A nanobody against Cdkl2

An arginine on a strand of Cdkl2, from Acrasis kona, is held by hydrogen bonds from the backbone of a nanobody's long CDR3 loop. This case follows substitutions in that nanobody, each variant being built on the best design so far, the baseline. All structures and changes in binding come from computation, and none has been measured.

Target: MKRIFTVIDLRVNHDKEIPLRADVRLENHRWEATSSRNDILSVSLKPGMQPGVKYPNHNATFVCRGLRAGQATVTFVYRLPNDTVELQKRRVIFNVLNK

Starting nanobody: QVQLQESGGGLVQAGGSLRLSCAASGSISRKSLMGWYRQAPGKEREFVAGITSTGSTSYADSVKGRFTISRDNAKNTVYLQMNSLKPEDTAVYYCAVEQFRDTDDPYAPFNSEKYWGQGTQVTVSS

Numbering is sequential along each chain rather than by an antibody scheme. The arginine is the target's R90, and a second one, R25, faces the nanobody's framework. Substituted residues always belong to the binder, and the partners they touch belong to the target.

The first variant is K31→N/F110→W. K31, in CDR1, rests against the target's E86 and L87, while F110, in CDR3, lies on W31, Y78 and Q88. The modelled interaction gets weaker. No reliable pose emerges, so the loss of a positive charge near E86 and the bulkier ring are only possible causes.

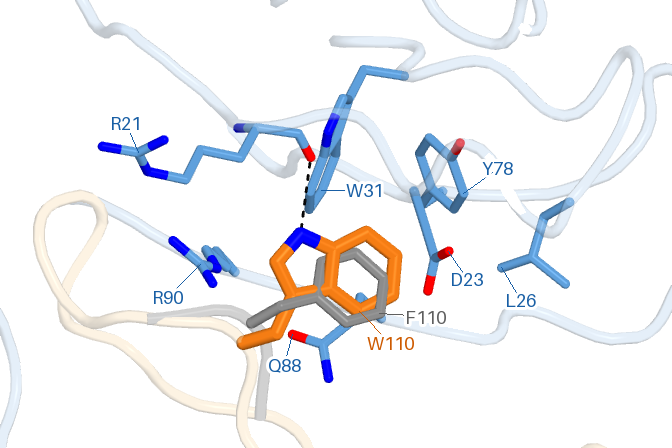
F110→W near target W31, Y78 and Q88, with the old side chain gray, the new one orange and target residues blue. These views use one predicted model apiece and draw its polar contacts as dashes; a bond that most other predictions lack is treated as absent in the text.

T103→P/D104→S alters the middle of CDR3. T103 pairs its backbone with the target's K89 and touches R90, and D104 forms salt bridges with R3 and R91. This is a far poorer predicted binder, with no dependable pose. Proline lacks the amide hydrogen often needed for backbone pairing and serine lacks a charge, so either could be responsible.

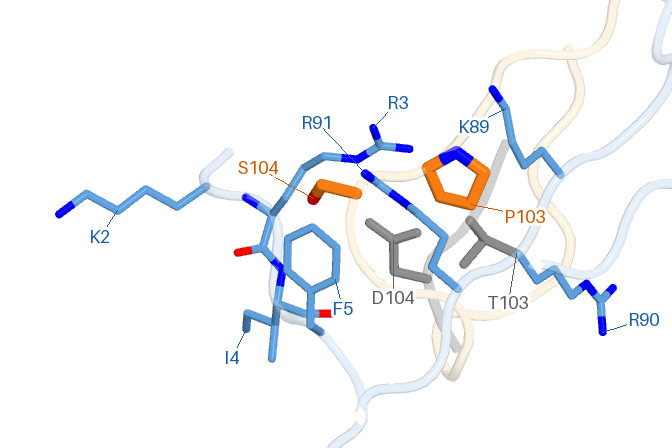
T103→P/D104→S overlaid on the baseline pose, near target R3, K89, R90 and R91.

In T103→E/Y107→F, the same threonine changes along with a CDR3 tyrosine that only grazes the target around I8, I18 and P19. The variant outperforms in silico and becomes the baseline. E103 keeps the backbone bond to K89, F107 settles on I18 and P19, and the binder's D102 gains a salt bridge with R3. Shedding a hydroxyl may suit the nonpolar patch, and glutamate may suit the basic strand.

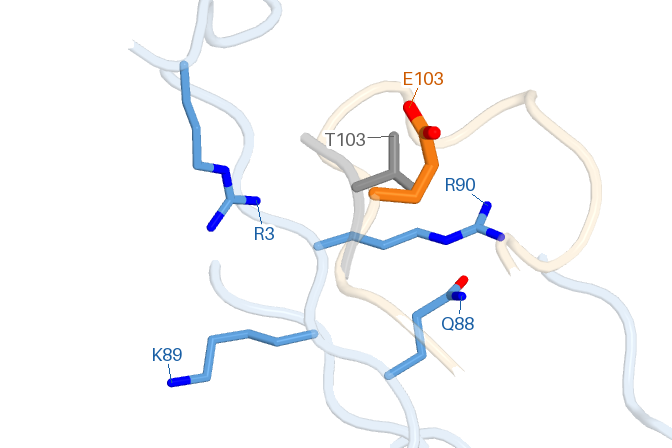
T103→E near target R3, Q88, K89 and R90.

L33→I/D102→F replaces a CDR1 leucine lying on the target's R25 and L26, and the CDR3 aspartate that bonds to R3 and the K89 backbone. The pair is computed to be strongly unfavorable. I33 touches L26 and L87 but leaves R25, and F102 merely leans on R3. The binder's E98 and D104 also lose salt bridges, suggesting that the disturbance spreads across the interface.

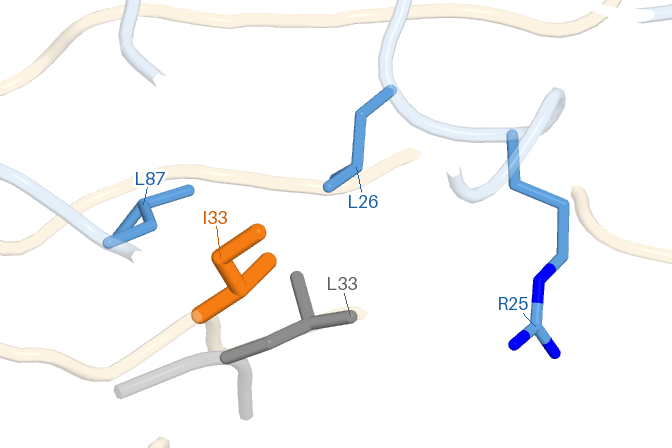
L33→I near target R25, L26 and L87.

Next comes S56→H/N111→S. S56, in CDR2, skims the target's E27, H29 and L80, and N111, in CDR3, bonds to Q88 through its backbone. The variant underperforms in silico. H56 reaches L80 and S111 keeps the bond, so the local contacts do not explain the result, although the binder's D102 and D105 lose their links to R3 and R90.

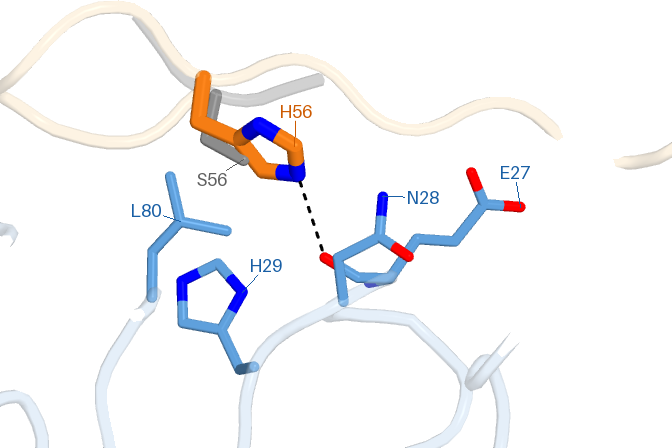
S56→H near target E27, H29 and L80.

P106→K/F110→Y changes a CDR3 proline that sits on the target's T6, I18 and V92, and the phenylalanine that now spans R21 to D23 as well as W31, Y78 and Q88. The modelled interaction gets much weaker, and the complex cannot be placed with confidence. Both substitutions bring polar groups to partly nonpolar surfaces, and the lysine may also be repelled by R90.

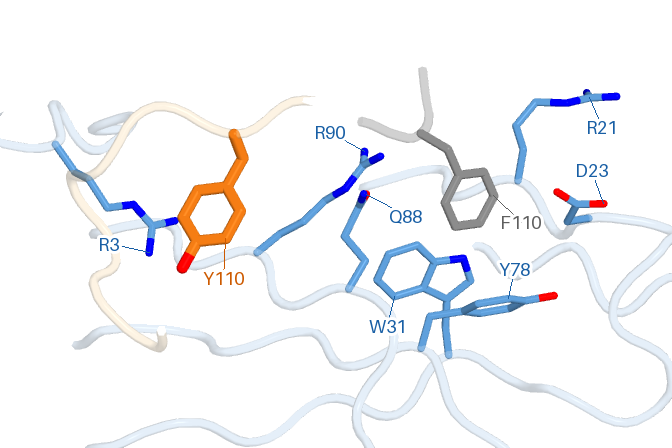
F110→Y overlaid on the baseline pose, near target R21, D23, W31, Y78 and Q88.

D104→E/F110→M revisits that phenylalanine and lengthens the aspartate that touches the target's R3, F5, T6 and R91. Predicted binding is essentially unchanged, and the baseline stays. E104 gives up the R3 salt bridge but meets I4 and keeps a backbone bond to T6, while M110 still covers W31, Y78 and Q88. A flexible nonpolar chain can apparently stand in for the ring.

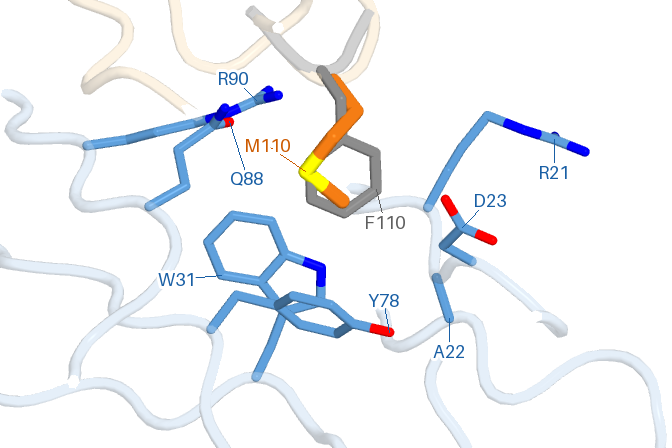
F110→M near target W31, Y78, Q88 and R90.

With L33→F/A108→D, the leucine on the target's R25 and L26 changes together with a CDR3 alanine whose backbone bonds to R90. The result is a much poorer predicted binder. Without a trustworthy pose the cause is uncertain, but the ring may crowd R25, or the aspartate may disturb the loop around R90.

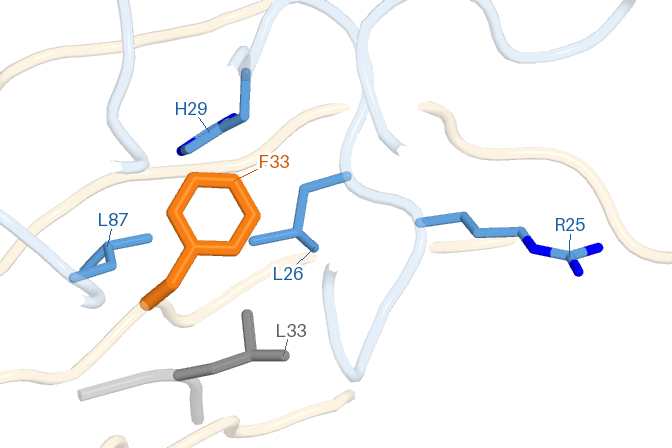
L33→F near target R25, L26, H29 and L87.

D104→E/P106→K recombines two earlier substitutions, at the aspartate beside the target's R3 and the proline on T6, I18 and V92. It underperforms badly in silico and yields no credible pose. Since E104 is tolerated alongside M110 and both K106 variants fare badly, the lysine is the likelier cause.

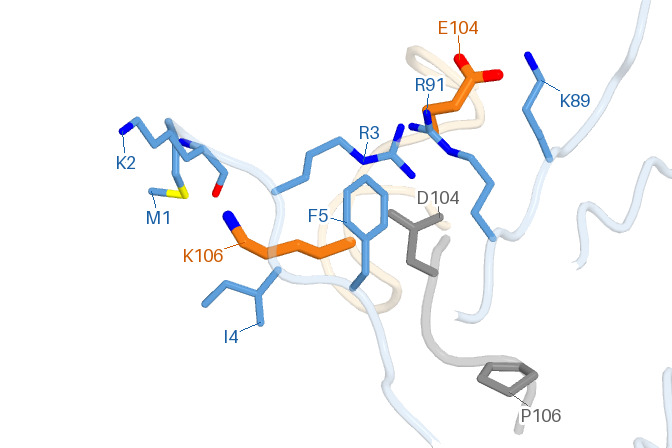
D104→E/P106→K overlaid on the baseline pose, near target R3, F5, K89 and R91.

T54→Y/P106→V changes that proline again, along with a CDR2 threonine that bonds to the target's D83 and touches V85. The modelled interaction gets stronger, and both substitutions enter the baseline. Y54 trades D83 for a hydrogen bond to H29 and contact with L80, keeping V85. V106 nestles against T6, F76, R90 and V92, with backbone bonds to T6 and R90. Better nonpolar packing at either position could account for the gain.

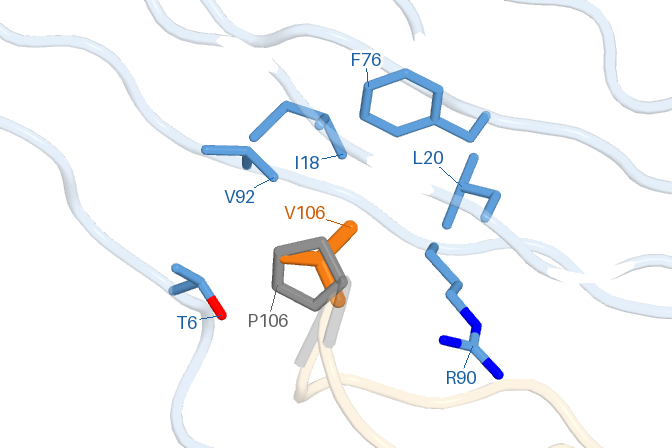
P106→V near target T6, F76, R90 and V92.

L33→W/S58→L enlarges two residues beside the target's R25. L33 rests on it and on L26, and S58, in CDR2, bonds to the backbone of R25 and E27. The change is computed to be highly unfavorable, and no convincing pose is found. Crowding is plausible, and leucine cannot make the serine's side-chain bonds.

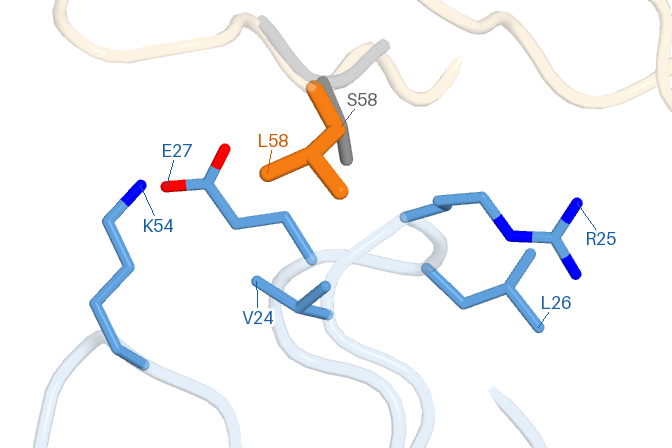
S58→L overlaid on the baseline pose, near target R25, L26 and E27.

F100→W/E103→L involves a CDR3 ring on the target's L26 and L87, and the glutamate that touches Q88 and R90 and pairs with K89. This is a better predicted binder and becomes the baseline. W100 extends to Q88, and L103 lies among R3, F5, K89, R90 and R91, while the binder's D104 takes over the backbone pairing with K89. The leucine suggests that the hydrocarbon stems of these basic residues offer a useful packing surface, though the tryptophan may share the credit.

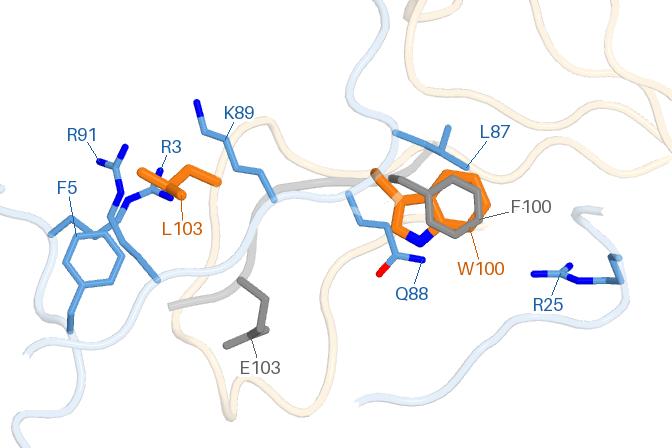
F100→W/E103→L in superimposed structures, near target R3, F5, L87, Q88, K89 and R91.

In D105→I/F107→L, the outgoing aspartate hydrogen-bonds to the target's T6 and R90 and touches F5, and the phenylalanine covers T6, I8 and I18. The modelled interaction gets far weaker. I105 touches only I4, L107 hardly reaches T6, and the binder's L103 loses much of its packing. Removing a polar anchor and a broad ring together probably unseats the loop.

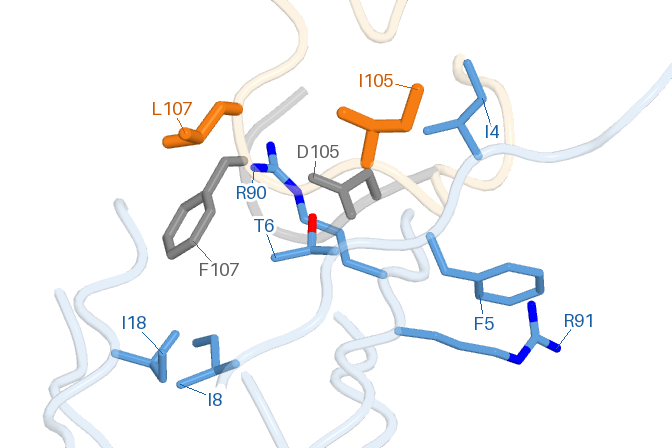
D105→I/F107→L near target I4, F5, T6, I8 and I18.

L103→Q/V106→Y replaces the leucine among the target's R3, F5 and K89 to R91, and the valine on F76 and V92. The variant is computed to be unfavorable. Q103 pairs with K89 but packs only against R90, and Y106 leaves F76 for T6, I18 and L20. The ring may displace its neighbor, since the binder's F107 loses I18.

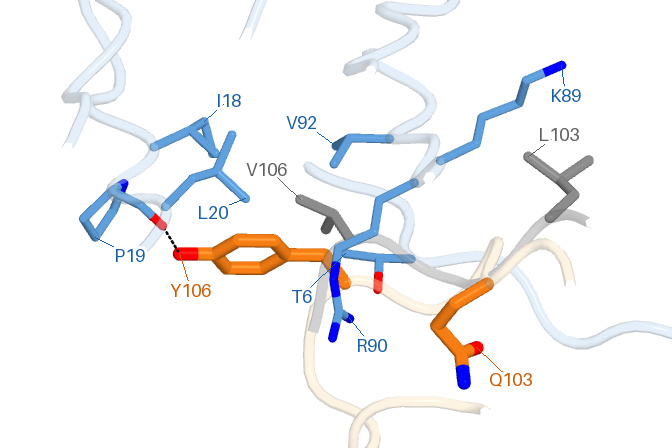
L103→Q/V106→Y near target T6, I18, L20, K89, R90 and V92.

S58→L/A108→V puts branched chains in place of the serine bonded to the target's R25 and E27 and the alanine bonded to R90. It underperforms by a wide margin in silico. V108 keeps its backbone bond, whereas L58 loses the serine's bonds and lies on R25 and L26, which the binder's L33 no longer touches. The two leucines may be competing for one surface.

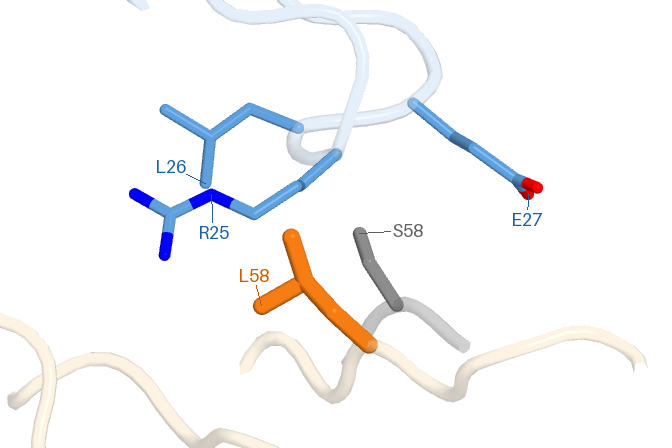
S58→L near target R25, L26 and E27.

At the same two positions, facing the target's R25, E27 and R90, comes S58→P/A108→G. Predicted binding is much weaker. G108 still bonds to R90, but P58 only touches R25, and the binder's L33 and W100 both leave L26. Every replacement of S58 removes its hydroxyl, which suggests that this group helps position the target loop, although none is tested alone.

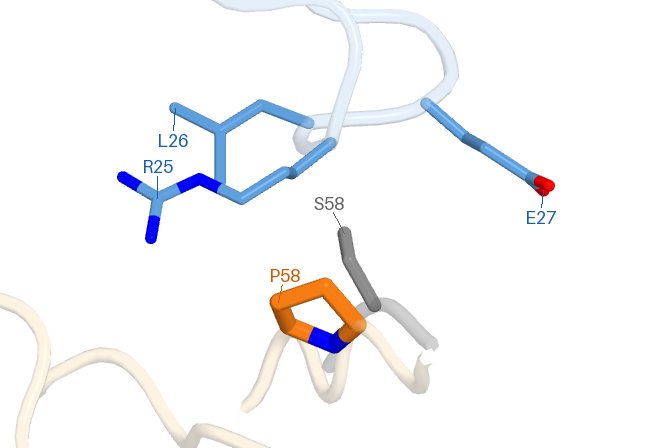
S58→P near target R25, L26 and E27.

S32→F/F107→Y enlarges a CDR1 serine that brushes the target's L87 and restores the hydroxyl to the ring on T6, I8 and I18. A far poorer predicted binder results. F32 gains no real contact, and Y107 keeps only T6. This fits the earlier inference that the isoleucines prefer phenylalanine, but the binder's L33 and S58 also lose packing on R25, so F32 may contribute.

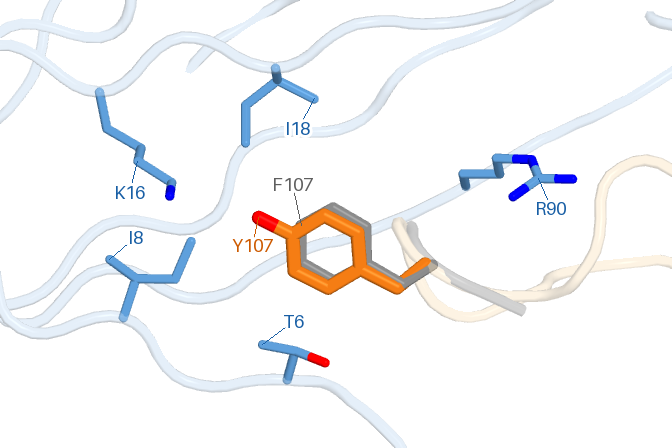
F107→Y near target T6, I8 and I18.

W100→F/F107→D shrinks the ring on the target's L26, L87 and Q88 and puts a charge in place of the ring on T6, I8 and I18. The pair is computed to be very unfavorable. F100 loses Q88, and D107 abandons its patch, scarcely reaching R21. Because F100 serves in earlier baselines, the aspartate is the stronger suspect. The binder's D104 regains salt bridges with R3 and R91, evidently without making up the loss.

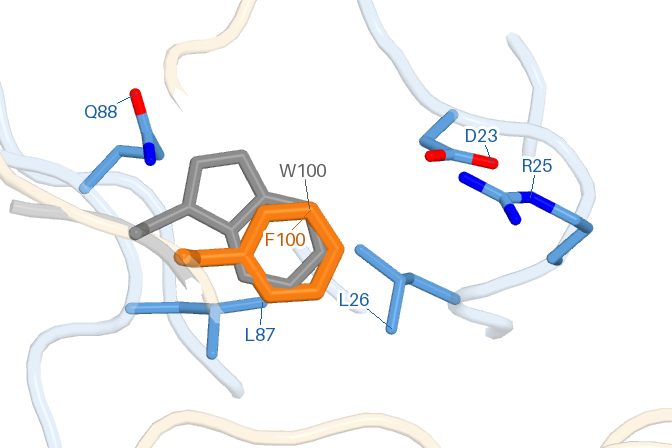
W100→F near target L26, L87 and Q88.

L103→N/V106→F again changes the leucine beside the target's F5 and basic residues and the valine on F76 and V92. The modelled interaction weakens sharply. N103 retains just a backbone bond to K89, F106 shifts from F76 toward I18 and L20, and the binder's D104 loses its backbone pairing with K89 and R91. A short polar chain and a large ring probably fit this stretch less well than the two aliphatic residues.

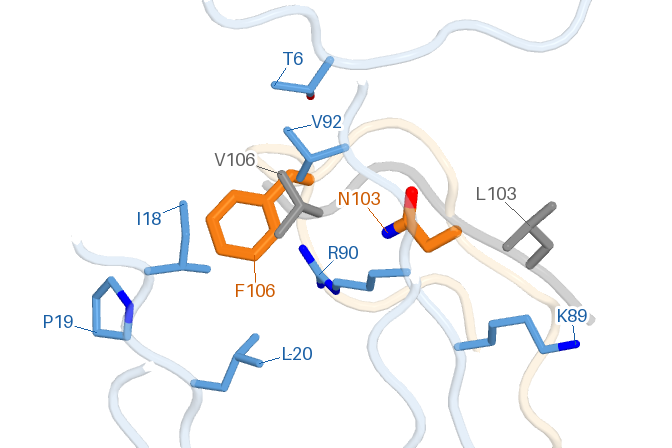
L103→N/V106→F near target T6, I18, L20, K89, R90 and V92.

The best design overall carries T54→Y/F100→W/T103→L/P106→V/Y107→F. It is a far better predicted binder than the start, and its interface is modelled with confidence.

Final nanobody: QVQLQESGGGLVQAGGSLRLSCAASGSISRKSLMGWYRQAPGKEREFVAGITSYGSTSYADSVKGRFTISRDNAKNTVYLQMNSLKPEDTAVYYCAVEQWRDLDDVFAPFNSEKYWGQGTQVTVSS

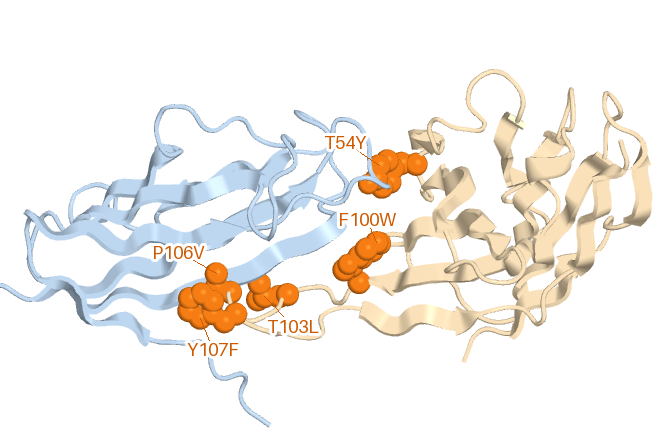
The whole final complex, with the target pale blue, the binder pale orange and the side chains that differ from the start as orange spheres.

The predictions favor a CDR3 whose backbone bonds to the target's K89, R90 and R91 while nonpolar side chains cover the surface around them. On the binder, that means leucine at 103 beside F5, compact valine at 106 on F76 and V92, phenylalanine at 107 on I8 and I18, and tryptophan at 100 over L26, L87 and Q88. D105 supplies hydrogen bonds to T6. Around the target's R25, the favored arrangement keeps the binder's L33, Y37, F47 and E98, with a small hydroxyl-bearing residue at 58, and adds tyrosine at 54 to reach H29 and L80.

Substitutions come in pairs throughout, so these preferences are inferred. The predictions argue against replacing the binder's L33, S58 or A108, against lysine or a large ring at 106, against polar groups at 107, and against proline or an amide side chain at 103. Although this target surface is rich in arginine, the predictions favor close packing and backbone hydrogen bonds over additional salt bridges.